# Fitting a nanobody to the helical face of a DUF1617 protein

A helical surface that mixes charged and nonpolar side chains poses a double problem: a binder has to cover the greasy patches while compensating any polar group that it strips of water. The target here, a DUF1617 domain-containing protein, presented such a surface.

Target sequence: MRIMLANQYLQPVAELLTEMPLKASQSRARSKLLTLVTQALARFGEDEYELVAEYAARDDNGAPLLDSDGTFRLANPDQAAEFMTARTRLLESLAEVSGPTYDTHLTDLKTLLDSYDGELSGQTAEAYDVLYDAIEAASGKEHQ

Starting nanobody (VHH): EVQLVESGGGLVQAGGSLRLSCVASGITGSLRSAAWYRQPPGNERDWVATINNGRKIYADSVKGRFTVSRDNAKNTLYLQMNSLEPEDTATYYCWDFKEEIWGQGTLVTVSS

In silico complex, binder last:
């Protein structure tokens, strides 16, 4: 299994996957994808922390000074534009959602998404569209 | 060598609360990307919640009842469990995504 999602969509896709009420046969495909998405989300979280640590004000122990929600204050306000550029590049960068799985996993996911009739809100609807496109792109490459 | 140790499990009546802890030793910065799993008796491990650098995701069955959090200074992951139900009975494990290691688990038993 190998699909590509921009880092900014990893969290919304994980939330969509957890909210799907699925039969056991579909739940296997969803749960195995969710595992891969959470692994990619963990790598993004480490990259995000490293970016913040490069720019953040530090506490008395030299650690980045972060609020409980992960927000922070720049150590040097003159670097605000540089930080925002780097953060935008990180958010828009494609994460590889990949790992060992079973032969029909992409086909099962496409079938699951095609048959999903749950209600979708704006953010959840966007996550559905992004995931659907990523799975279709990966399915096309597997036929080559 | 990073080790994860869960604690805070025990016997609690339905509707009660427990707070689980997972302490990482050996490497600073562990558990920034971490998860709680649970294994009900005779079943496979089920995902419960993930925290990723302050971002939190919950399994639908625990959303609104459980809260995952991390204390950076103590290198400790927490799971606050409220409104406990008998179906929450399981051994609870923490997982560190960076080191790819499990803790040894802590047993939670919810009686009716």

All structures and binding outcomes below came from prediction, and none was measured. Each variant made one edit to the baseline, meaning the best design up to that point. The first baseline was the starting nanobody, which could not be placed on the target with confidence.

## The CDR2 loop

With Arg55Leu in CDR2, the binder's affinity was predicted to fall. The edit exchanged a long, positive side chain for a shorter hydrocarbon. Neither design had a reliable pose, so no contact could account for the loss.

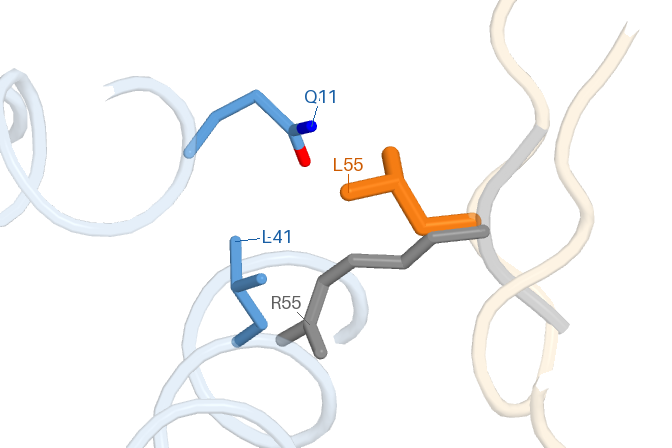
Arg55Leu near target Gln11 and Leu41, with the old binder laid onto the new pose, the old side chain gray, the new one orange and target residues blue. Here and below, any dashes link polar atoms that lie close in one sampled model; some don't hold up in repeat predictions, and the text doesn't count them.

Ile57Thr was modeled next, and it appeared to impair binding. Threonine kept the branched shape of isoleucine but was smaller and more polar. The binder's placement stayed uncertain.

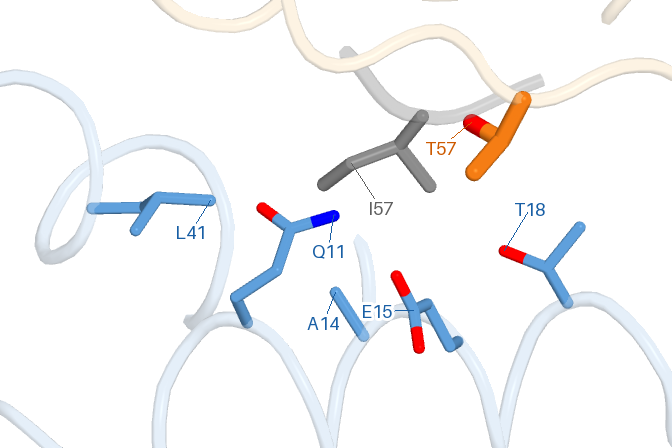
Ile57Thr with target Gln11, Ala14, Glu15, Thr18 and Leu41.

Against the target, the Arg55Tyr variant was predicted to perform worse than the baseline. A neutral aromatic ring replaced the charge, and no dependable interface emerged.

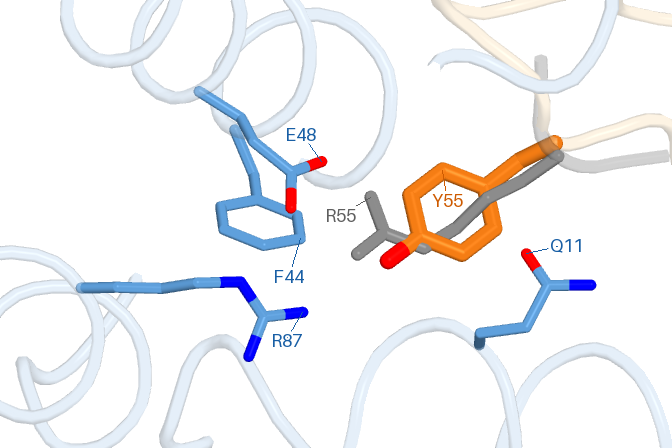
Arg55Tyr with target Gln11, Phe44, Glu48 and Arg87.

With Arg55Asn in place, the modeled binder appeared to underperform the baseline. Asparagine could still donate hydrogen bonds but lacked the reach and charge of arginine. The pose remained unresolved.

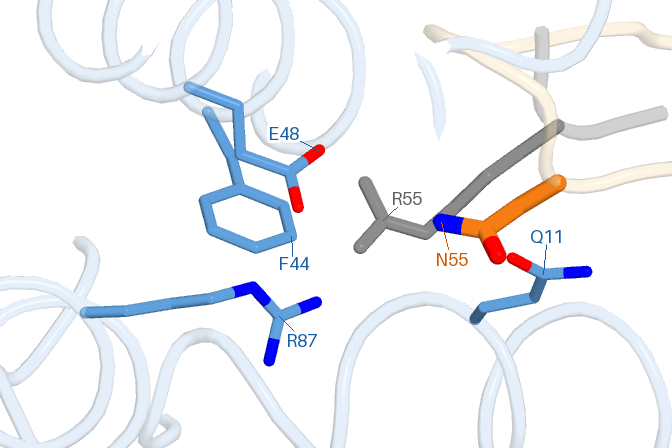
Arg55Asn with target Gln11, Phe44, Glu48 and Arg87.

Versus the baseline, the Asn52Gln variant was predicted to be the weaker binder. The same amide sat one carbon farther from the backbone, with no trustworthy contacts to explain the result.

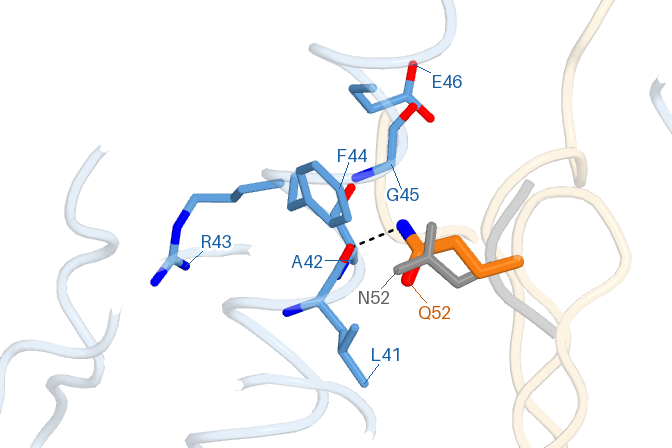
Asn52Gln beside the target stretch from Leu41 to Glu46.

Once Asn52Trp was introduced, the binder was expected to hold the target more loosely. A bulky indole in place of the small amide left the docking just as unclear. None of these edits was kept.

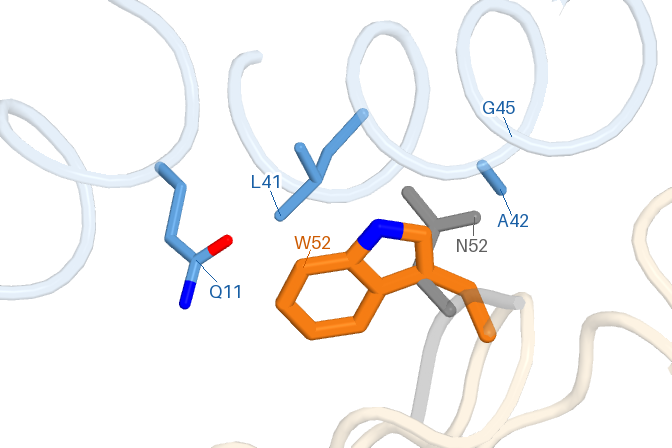
Asn52Trp with target Gln11, Leu41, Ala42 and Gly45.

## CDR1 and position 56 of CDR2

When the binder carried Ser33Lys in CDR1, its computed affinity fell. A short hydroxyl side chain became a long, positive one, and neither had a partner that could be assigned.

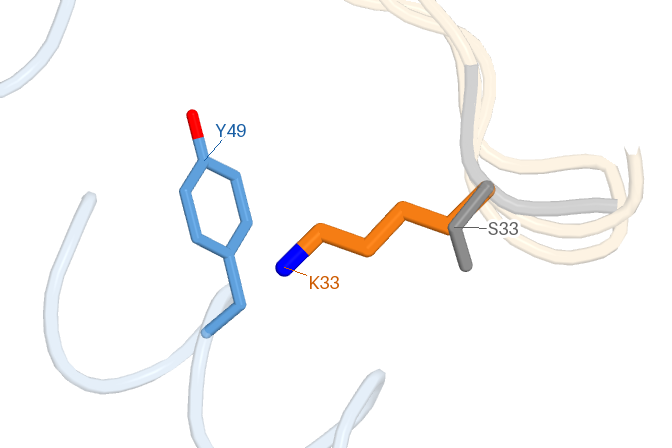
Ser33Lys near target Tyr49, with the old binder laid onto the new pose.

Modeling of Ser33Gly suggested that it impaired binding. Glycine removed the side chain and allowed the backbone more freedom, but without a settled pose the cause stayed open.

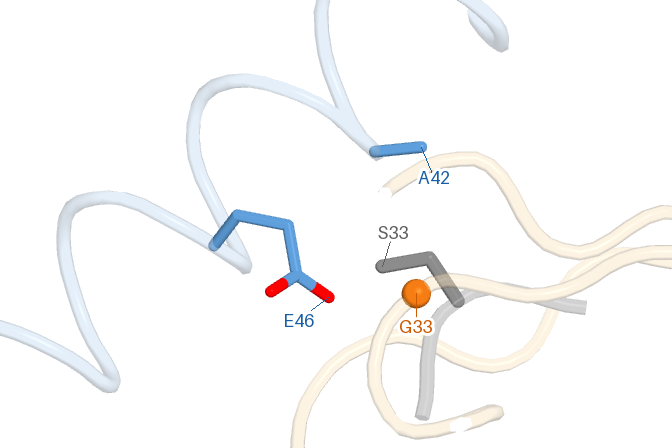
Ser33Gly with target Ala42 and Glu46.

The Lys56Asn variant, in CDR2, performed worse than the baseline in prediction. It traded a flexible cation for a short, neutral amide and yielded no credible placement.

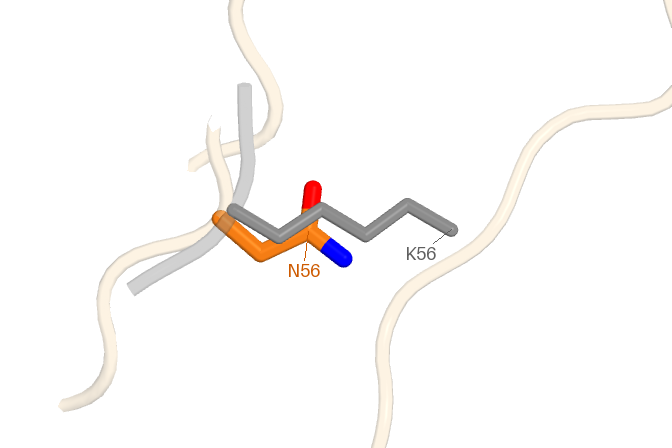
Lys56Asn, with no target residue close enough to draw.

With Arg32Lys in CDR1, the binder was predicted to trail the baseline. The charge survived, while the flat guanidinium group and some hydrogen-bonding capacity were lost. The complex was too uncertain to show whether that mattered.

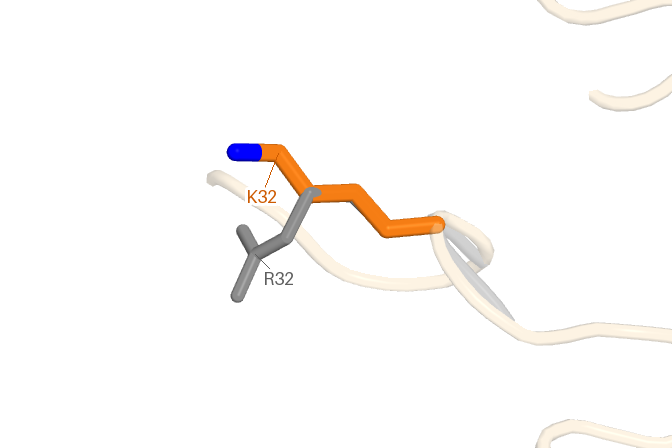
Arg32Lys, with the old binder laid onto the new pose and no target residue close enough to draw.

Compared with the baseline, the Lys56Gln variant was modeled as the weaker binder. Glutamine, like asparagine, removed the charge, though again there were no reliable contacts to interpret. The starting nanobody remained the baseline.

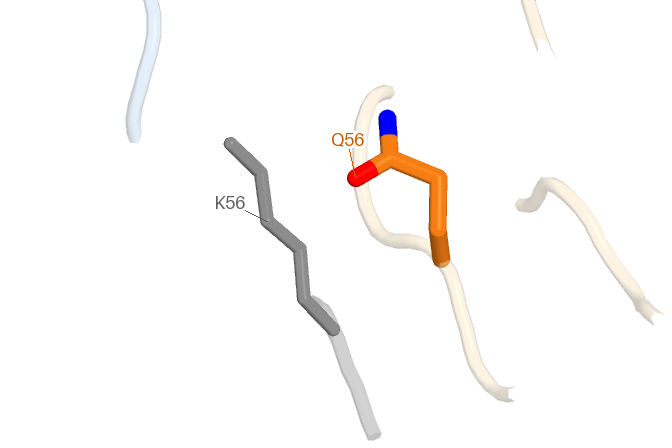
Lys56Gln, with no target residue near enough to be shown.

## Positions 53 and 55 of CDR2

Once Asn53Tyr was made, the binder was predicted to bind far more tightly, and it took up a well-defined pose. Tyr53 lay against target Gly45, Glu48, Tyr49 and Val52 on a helix and against Gly70 in a loop, and it hydrogen-bonded to the Gly70 backbone.

Glycine leaves room on a helix surface for a large side chain to approach. The ring probably covered surface that asparagine was too small to span, while the hydrogen bond helped orient it. This variant became the baseline.

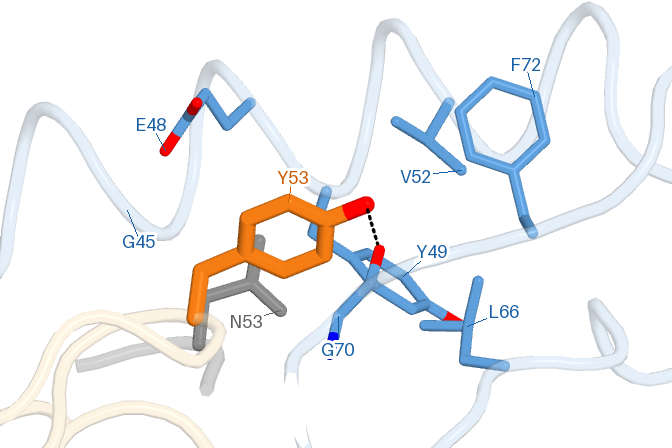
Asn53Tyr with target Gly45, Glu48, Tyr49, Val52, Leu66, Gly70 and Phe72.

With Arg55His added, predicted affinity fell sharply. Arg55 had formed a salt bridge with target Glu48 and rested against Gln11 and Phe44, despite the nearby positive charge of target Arg87. With histidine, the binder no longer docked reliably.

Histidine is shorter and mostly neutral, so it probably could not sustain the salt bridge. A need for reach and charge would also fit the earlier leucine, tyrosine and asparagine results, although those lacked defined poses. Arg55 was retained.

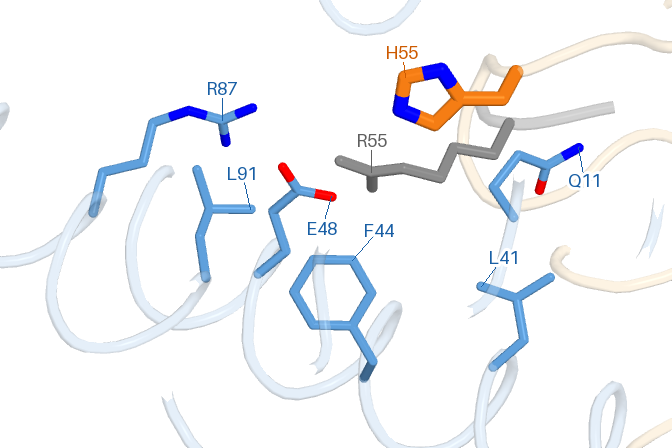
Arg55His with target Gln11, Leu41, Phe44, Glu48, Arg87 and Leu91.

## The loops opposite target Ala42

The next edit modeled was Ser33Phe, and it appeared to impair binding severely. Ser33 had touched target Ala42 and hydrogen-bonded to its backbone, whereas phenylalanine left no dependable pose.

The ring offered no hydrogen bond and may have been too large so close to the helix. Together with the lysine and glycine results, this suggested that the position needed both small size and a polar group. Ser33 stayed.

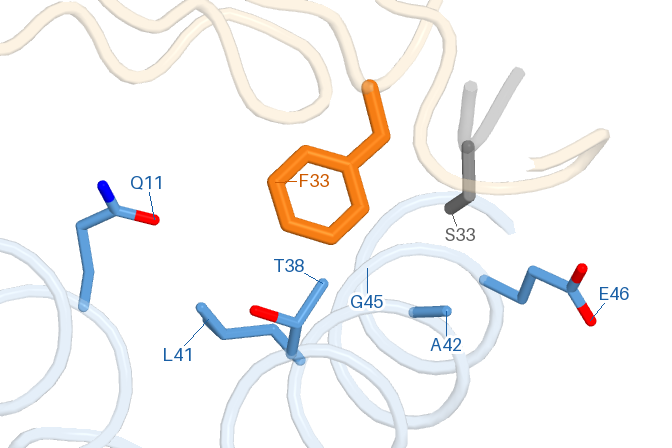
Ser33Phe with target Gln11, Thr38, Leu41, Ala42, Gly45 and Glu46.

Against the target, the Asn52Thr variant was predicted to perform far better than the baseline. Asn52 had contacted target Leu41 and hydrogen-bonded to the Ala42 backbone. Thr52 gave up that bond and nestled against both residues, while binder Ser33 gained a hydrogen bond to target Glu46.

A compact, branched side chain may have let the loops seat better on the helix, consistent with the poorer results for the larger glutamine and tryptophan. Thr52 joined Tyr53 in the baseline.

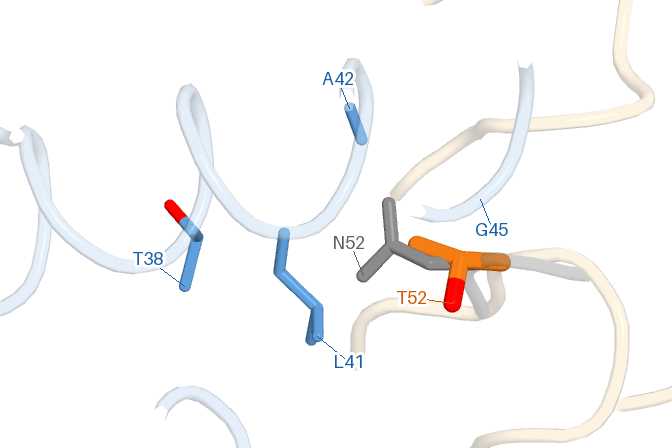
Asn52Thr with target Thr38, Leu41, Ala42 and Gly45.

## The CDR3 loop

With Phe97Ala in place, the binder was predicted to outbind the baseline. Phe97 had covered target Thr38, Gln39 and Ala42. Ala97 met Ala42 and Arg43, and the pose shifted.

Binder Ser33 now pressed against target Glu46 and gained hydrogen bonds involving its own backbone and that of Glu46. In exchange, binder Thr52 lost contact with target Leu41 and Ala42, and binder Tyr53 with target Gly45. Removing the ring plausibly let CDR1 settle closer, repaying the contacts given up. The edit was kept.

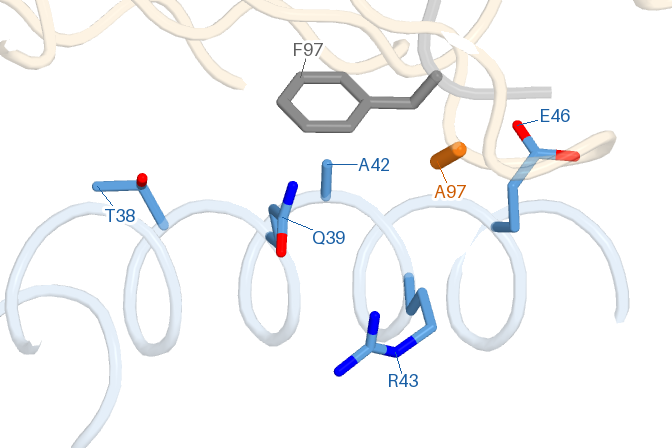
Phe97Ala with target Thr38, Gln39, Ala42, Arg43 and Glu46.

## The whole interface

The best design combined Asn52Thr, Asn53Tyr and Phe97Ala. It ranked far above the start and had a confidently predicted interface.

Final sequence: EVQLVESGGGLVQAGGSLRLSCVASGITGSLRSAAWYRQPPGNERDWVATITYGRKIYADSVKGRFTVSRDNAKNTLYLQMNSLEPEDTATYYCWDAKEEIWGQGTLVTVSS

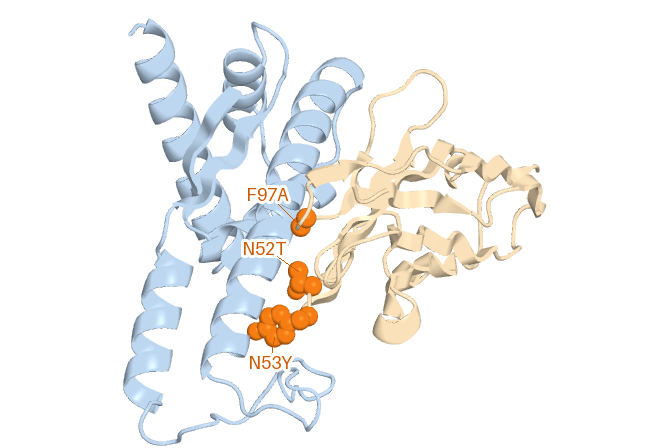
The final complex, with the target pale blue, the binder pale orange and side chains that differ from the start as orange spheres.

The predictions favored a large aromatic side chain at binder position 53, where tyrosine finally lay against target Glu48, Tyr49, Val52, Leu66 and Gly70. Opposite the target stretch from Ala42 to Glu46, they favored small residues: a hydrogen-bonding serine at 33, a compact threonine at 52 and alanine at 97.

Complementary charges surrounded this center. Binder Arg55 paired with target Glu48, binder Arg32 with Glu46, binder Glu100 with Arg43 and binder Glu44 with Lys32. Binder Ile57 supplied a nonpolar contact with target Leu41. The binder's Tyr37, Trp47, Trp95 and Trp102 extended the packing, although they and the two binder glutamates were never varied.

The clearest things to avoid were phenylalanine at 33 and the loss of arginine at 55, followed by the bulky ring at 97. Evidence from designs without a reliable pose also weighed against enlarging position 52, putting glycine or lysine at 33, and the replacements tried for Arg32, Lys56 and Ile57. Overall, the predictions favored small side chains close to the helix, a tyrosine reaching from helix to loop, and arginines facing the target's glutamates.